# Side-chain preferences of a minibinder against ThiF

The target is the bacterial thiamine biosynthesis protein ThiF, possibly a single domain of it: MTHGFDLNDPLICEGIIGDGCGGGRLFMVEQNTLKAYDPTTKESHVLLEDIVKPLSISKSVCIVTVVCEDETIEFDLSAMRKI

The starting design is a 63-residue minibinder: NNSPFYIPKLAIELTSGGGIRVQIRFKKAESREEARREILEILKRPDLSETMREFLKEVLEKL

Here is the predicted structure of the unmutated complex.
């Protein structure tokens, strides 16, 4: 899909403008993939793949946290890598 | 006969740093009109960020 997304129970949180990194974007886990989506440009950027059984997503400053059944994943937006 | 529409469940939380975190989960709706109605109600919120407003408008277009 060129600019679409599949709304089949995705986890989404907002990057608040002025709170560190990633402001104005949505961070979502969809189909086991963590993505950053810009609803203005409609561009999507894959951050991590192979996320298993995600339960929630949140962001604080530059860290996106995905809580899963068996682990907790932290992604550093300033370094663009998993911690 | 299929129902490909979803109801957004919106949670707004204060972070420990005093910021605001917004999360959305979508669940399958009973009808397209139900999903549309729920999204339109959320769009009436004056505290909704422009980022989320643009996203939800896009969701409405895809219903």
């Amino acid at each position: 899909m060129t600019h679409g997304f599949d709304l089949n129970d995705p986890l989404i949180c907002e990057g608040i403008i002025g709170d560190g990194c990633g402001g104005g974007r949505l961070f979502m886990v969809e189909q086991n993939t963590l993505k950053a989506y810009d609803p203005t440009t409609k561009e999507s950027h894959v951050l991590l793949e192979d996320i298993v059984k995600p339960l929630s997503i949140s962001k604080s400053v530059c860290i996106v946290t995905v809580v899963c059944e068996d682990e907790t994943i932290e992604f550093d937006l300033s370094a663009m890598r998993k911690i | 006969n299929n129902s490909p529409f979803y109801i957004p469940k919106l949670a707004i939380e204060l972070t420990s740093g005093g910021g605001i975190r917004v999360q959305i989960r979508f669940k399958k709706a009973e009808s397209r009109e139900e999903a549309r109605r729920e999204i339109l109600e959320i769009l009436k919120r004056p505290d909704l960020s422009e980022t989320m407003r643009e996203f939800l408008k896009e969701v409405l277009e895809k219903l």

The site has two main parts. Along the edge of a target strand, binder strand 2 forms backbone hydrogen bonds from V22 to target E14 and from I24 to target I12. On the same binder strand, Q23 hydrogen-bonds to the backbone of target I57, R25 forms a salt bridge with target D9, and F26 rests on target L7 and P10. Y6, from binder strand 1, lies nearby against target L7 and N8.

Beside this edge, binder helix 2 covers a largely hydrophobic face that includes target F5, I12, L26, Y37 and P39. Binder F55 sits in the middle, flanked along the helix by T51, E54 and E58.

All structures and effects described here come from computation, and none has been measured in an experiment. Swaps always refer to binder residues, and each mutant is compared with the reference, meaning the best design up to that point.

## Helix 2 and the hydrophobic face

With F55Y+E58W, the modelled interface deteriorates. In the reference, binder F55 lies among target F5, I12, L26, Y37 and P39, while binder E58 leans on target F5 and hydrogen-bonds to target Y37. The mutant has no reliable pose, so its contacts are unknown. A hydroxyl may be hard to bury at position 55, and tryptophan may be a poor substitute for the carboxylate at 58, but the two effects cannot be separated. The starting design remains the reference.

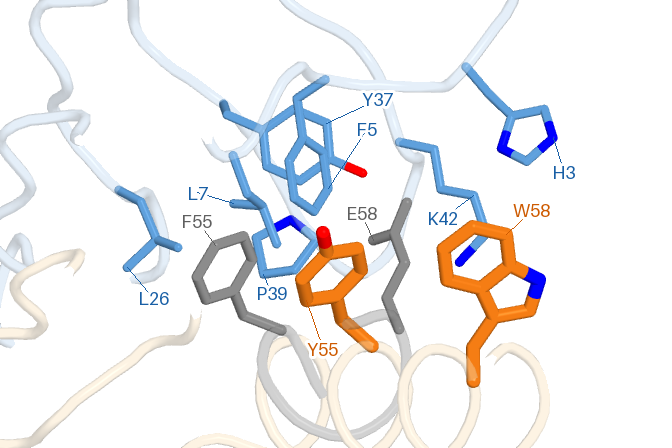
F55Y+E58W is laid onto the earlier design's pose, with old side chains in gray, new ones in orange and target residues, including F5, L26, Y37 and P39, in blue. Each close-up shows one of several predicted models, with close polar atoms joined by dashes; the text goes by what most predictions agree on, which may be fewer bonds.

T51W lowers the predicted affinity. The small binder threonine fits among target E14, G24, R25, L26 and P39, and with tryptophan in its place the binder cannot be positioned with confidence. A likely explanation is that this niche has too little room for an indole ring. T51 stays.

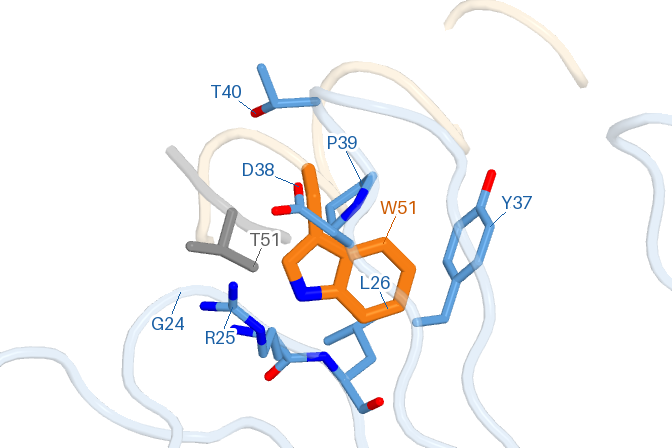
T51W is laid onto the earlier design's pose near target G24, R25, L26 and P39.

The modelled interface improves with E54L. Glutamate at this helix position touches only target P39, whereas leucine reaches both P39 and the neighbouring T40. A proline ring and a threonine methyl group offer nonpolar surface, which plausibly suits leucine better than a charged side chain. This mutant becomes the reference.

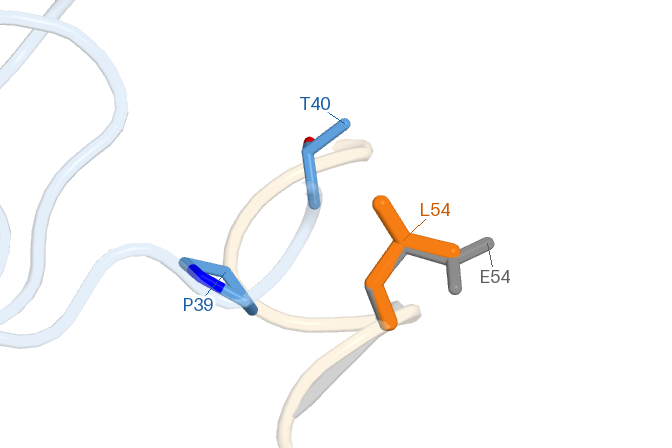
E54L is shown beside target P39 and T40.

## Strand 2 and the neighbouring helix

For Q23M+F55L, predicted affinity is lower. Binder Q23 had supplied a hydrogen bond to the backbone of target I57, and binder F55, in the current reference, contacts target F5, I12, L26, M28 and Y37. No dependable pose emerges for the mutant. Methionine lacks glutamine's amide and leucine covers less area than a phenyl ring, so either swap could be responsible. Neither is kept.

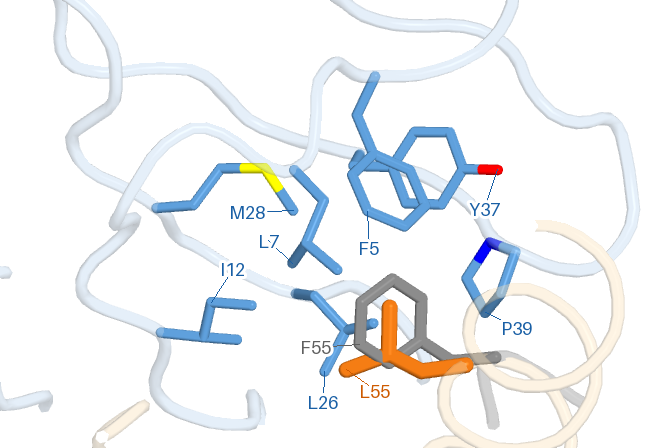
The F55L swap is shown among target F5, I12, L26, M28 and Y37.

R21E causes the modelled interface to deteriorate. The arginine on binder strand 2 only grazes target S58 and K59, while glutamate makes a hydrogen bond to the K59 backbone. Elsewhere, binder Y6 gains a hydrogen bond to target N8, binder M52 trades target E14 for L26, and binder I24 loses its packing against target I12. That lost packing may outweigh the new polar contacts, a reminder that added hydrogen bonds need not help overall. R21 is retained.

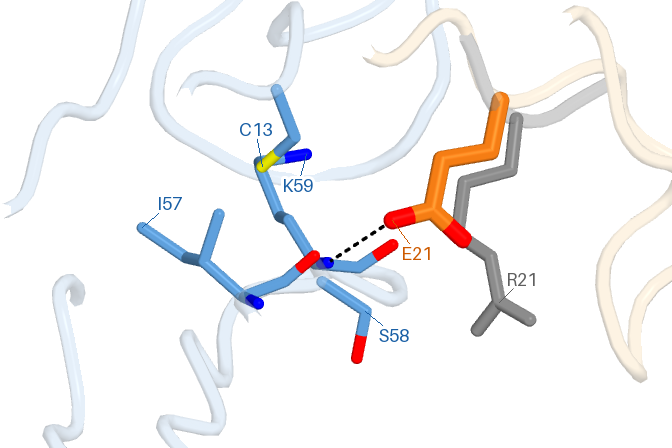
R21E is shown with target C13, I57, S58 and K59.

Predicted affinity is lower with V22K. Valine pairs through its backbone with target E14, but lysine finds no lasting partner and the binder shifts. Binder Q23 loses its bond to target I57, and binder I24 loses both its backbone bond and its packing with target I12. Binder Y6 picks up contacts with target G4 and F5 instead. The long, charged side chain appears to disturb the strand pairing well beyond its own position, and the swap is dropped.

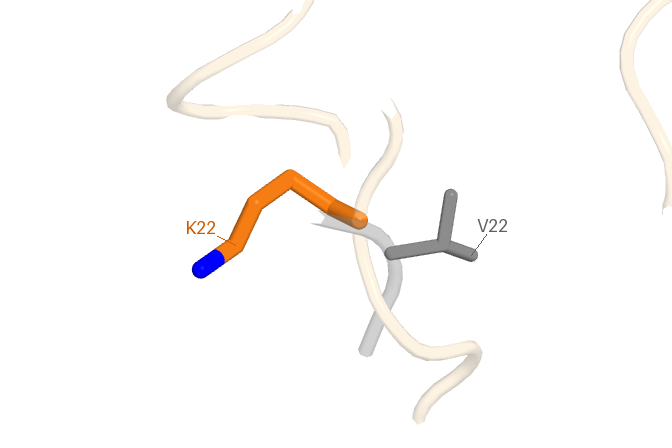
V22K is shown with the old binder laid onto the new pose.

With L54A, the modelled interface deteriorates. Alanine on helix 2 still meets target P39 but no longer reaches T40, and a new contact between binder F55 and target P39 does not make up the difference. Since glutamate also ranks below leucine here, the position seems to favor a side chain that is both nonpolar and long enough to span the two loop residues. L54 stays.

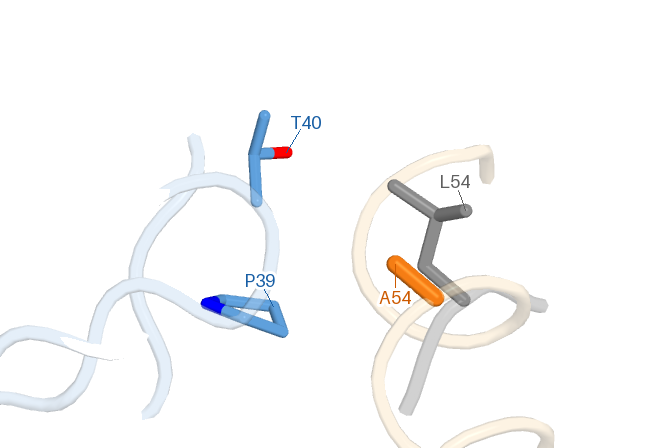
L54A is shown next to target P39 and T40.

A11N+I24L gives a much higher predicted affinity. Position 11, on binder strand 1, makes no persistent contact with the target as either residue. At binder position 24, leucine keeps the backbone bond and packing that isoleucine had with target I12. The differences lie around it: binder I20, Q23 and R25 gain packing against target I16, C13 and L11, respectively, while binder M52 leaves target E14.

Leucine branches farther from the backbone than isoleucine and may let the strand settle more closely, although this mutant alone cannot assign the gain to either swap. Both join E54L in the reference.

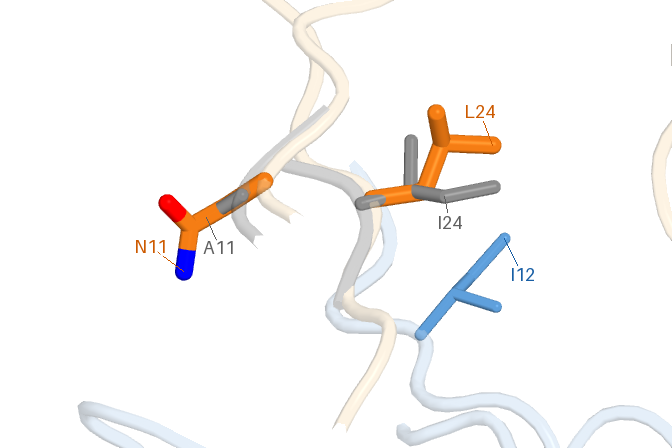
A11N+I24L is shown with target I12.

## The target's N-terminal loop and the rim of the site

F26A makes the modelled interface deteriorate sharply. In the reference, this ring on binder strand 2 lies against target P10 and I12, whereas alanine touches only target D9. Packing is also lost between binder V22 and target I16 and between binder Q23 and target C13. The ring probably acts as a hydrophobic anchor that steadies the rest of the strand, and it is retained.

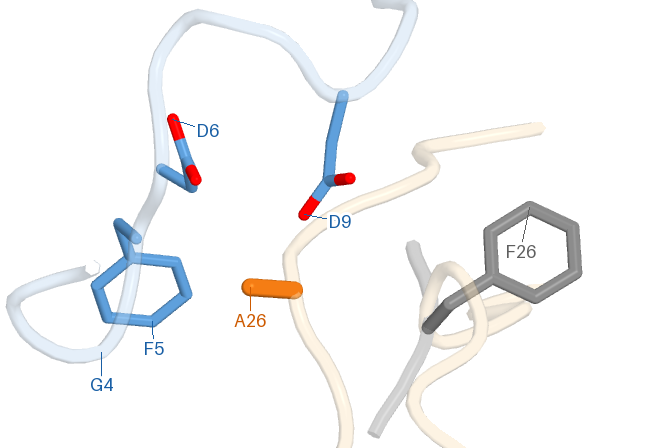
F26A is shown near target G4, F5, D6 and D9, with the old binder laid onto the new pose.

Predicted affinity is far lower for Y6T. The tyrosine extends from binder strand 1 across target N8 and D9, while threonine only brushes target L7. Binder I20 also loses contact with target I16. A short, branched side chain seems unable to cover this loop as the flat ring does, so Y6 stays.

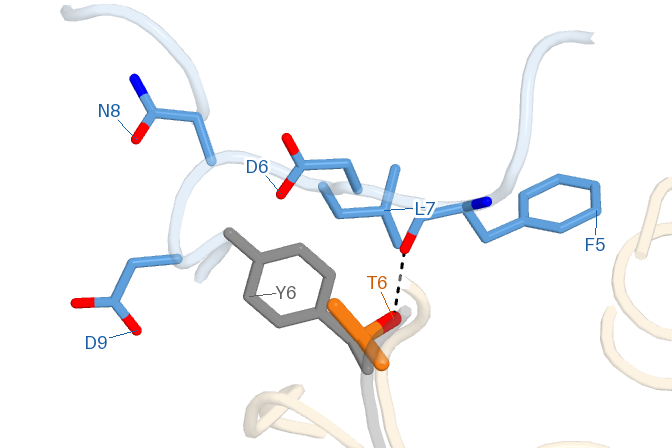
Y6T is shown beside target F5, D6, L7, N8 and D9.

With T51H, the modelled interface deteriorates markedly. Histidine keeps the threonine's contacts with target G24 and P39 and adds target I17, but gives up target E14 and L26. On strand 2, binder I20 and V22 lose their packing against target I16, and V22 also loses its packing against target E14. Together with T51W, this suggests that the niche suits a compact residue better than a ring. The reference is unchanged.

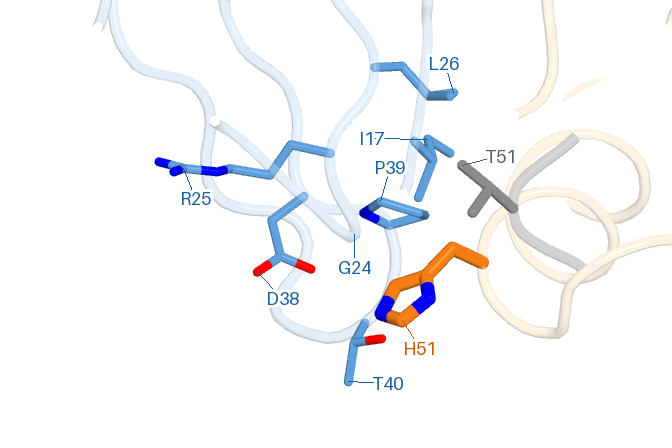
T51H is shown among target I17, G24, L26 and P39.

L14K yields a much higher predicted affinity. Neither leucine nor lysine at this position on binder strand 1 holds a stable contact with the target, and no contacts change elsewhere, so the contacts do not explain the result. An effect on the binder's own fold or surface charge is possible. The swap is carried forward with A11N, I24L and E54L.

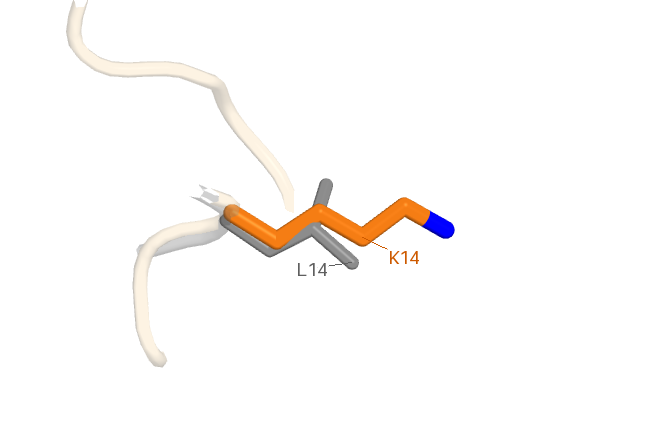
L14K is shown with no target residue close enough to be drawn.

## The centre of the interface around target I12

For L24K+F55P, the modelled interface deteriorates severely. Binder L24 and F55 both touch target I12 in the reference, and F55 also meets target F5, L26, M28 and Y37. The mutant cannot be placed reliably. Lysine brings a charge to a nonpolar contact, while proline removes the aromatic ring and tends to break helices. Either could account for the loss, and both are discarded.

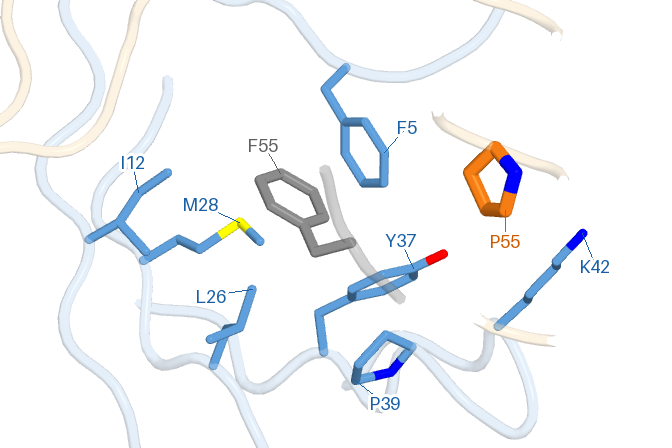
The F55P swap is laid onto the earlier design's pose among target F5, I12, L26, M28 and Y37.

L24I+M52K leaves predicted affinity much lower. Before the swaps, binder L24 pairs with and rests against target I12, and M52 on binder helix 2 has only glancing contact with target E14 and L26. Afterwards the pose is too uncertain to read. Methionine may help seat the helix in a way that lysine cannot, but its role is not tested alone. The reference stands.

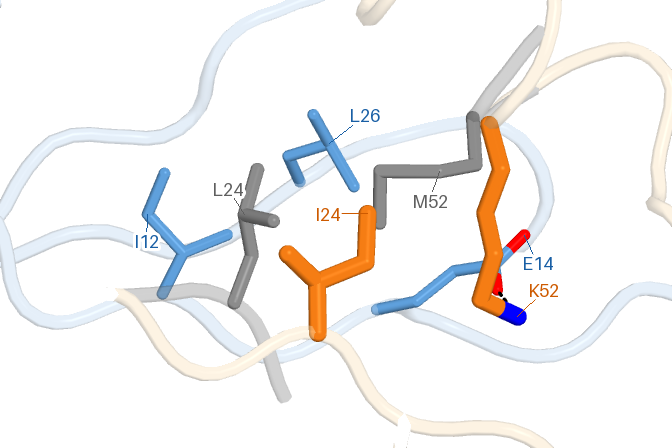
L24I+M52K is shown with target I12, E14 and L26.

The modelled interface deteriorates greatly with Q23I. The binder glutamine's hydrogen bond to the backbone of target I57 disappears, and isoleucine only skims target I12, C13 and I57. Although isoleucine generally suits strands, its side chain cannot hydrogen-bond, which is the probable cost here. Methionine in the earlier Q23M+F55L mutant also lacks the amide. Q23 is kept.

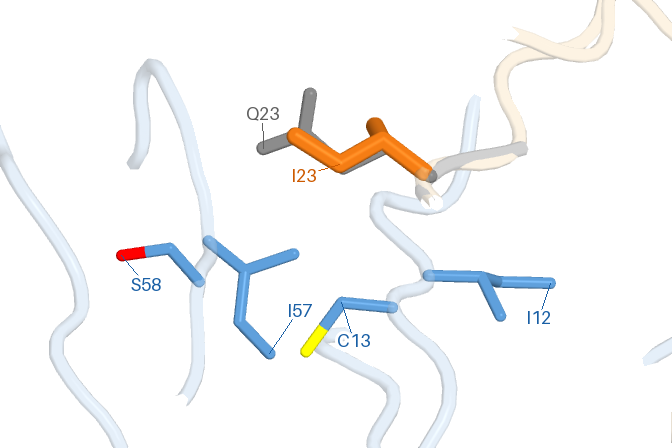
Q23I is shown near target I12, C13, I57 and S58.

With L24R+E58L, predicted affinity is far lower. The reference has binder L24 against target I12, and binder E58 touching target F5 and bonded to target Y37. The mutant gives no trustworthy pose. Arginine puts a charge at a hydrophobic contact, and leucine removes a hydrogen-bond acceptor for the tyrosine, but their shares of the loss are unknown. Neither swap is adopted.

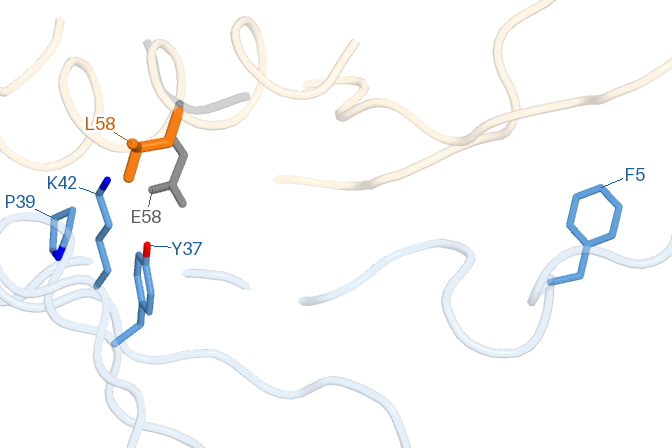
The E58L swap is shown with target F5, Y37, P39 and K42.

L24I alone makes the modelled interface deteriorate. Both residues form the backbone bond to target I12 and lie against it, and binder F26 even gains contact with I12, so the contacts offer no clear cause. This mutant does isolate position 24, suggesting that leucine supplies at least part of the gain from A11N+I24L. Its loss is also smaller than that of L24I+M52K, which points to an added cost from M52K. L24 stays.

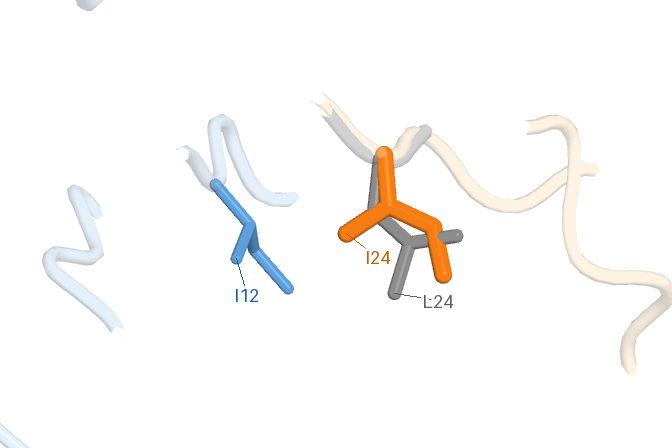
L24I is shown against target I12.

## The interface as a whole

The best design overall is A11N+L14K+I24L+E54L: NNSPFYIPKLNIEKTSGGGIRVQLRFKKAESREEARREILEILKRPDLSETMRLFLKEVLEKL

Its predicted affinity is much higher than that of the starting design, and its interface is modelled with confidence.

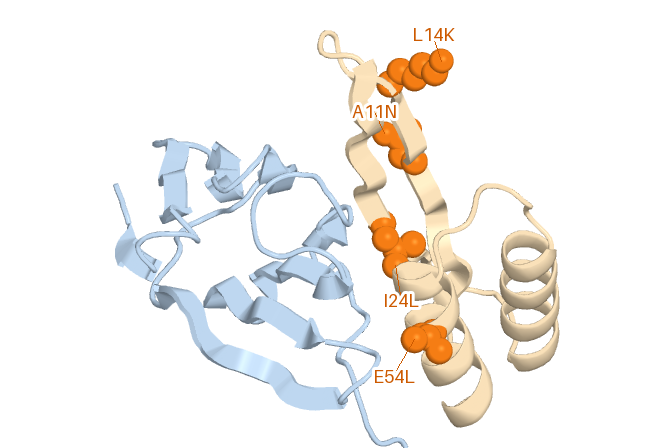
The whole final complex is shown with the target in pale blue, the binder in pale orange and the side chains that differ from the start as orange spheres.

The predictions favor a binder strand paired with target I12 and E14. It does best with valine at 22, glutamine at 23 to reach the backbone of target I57, and leucine in preference to isoleucine at 24. Aromatic rings at binder positions 6 and 26 cover the target loop from L7 to P10, and a small side chain at either is very costly. The salt bridge from binder R25 to target D9 and the hydrogen bond from binder S49 to target E14 are present in the final model, though no swap tests them.

On helix 2, the predictions favor a compact threonine at 51 and a nonpolar residue with leucine's reach at 54. F55 on the hydrophobic face, E58 beside target Y37 and M52 are worth keeping, with the caution that each is only changed alongside another swap. Away from the contacts, lysine is strongly preferred to leucine at binder position 14, while the separate value of N11 is unknown.

The models argue against bulky rings at binder position 51, lysine at 22, glutamate at 21 and loss of the amide at 23. On the weaker evidence of paired swaps, positive charge at 24 or 52 and proline at 55 are also best avoided.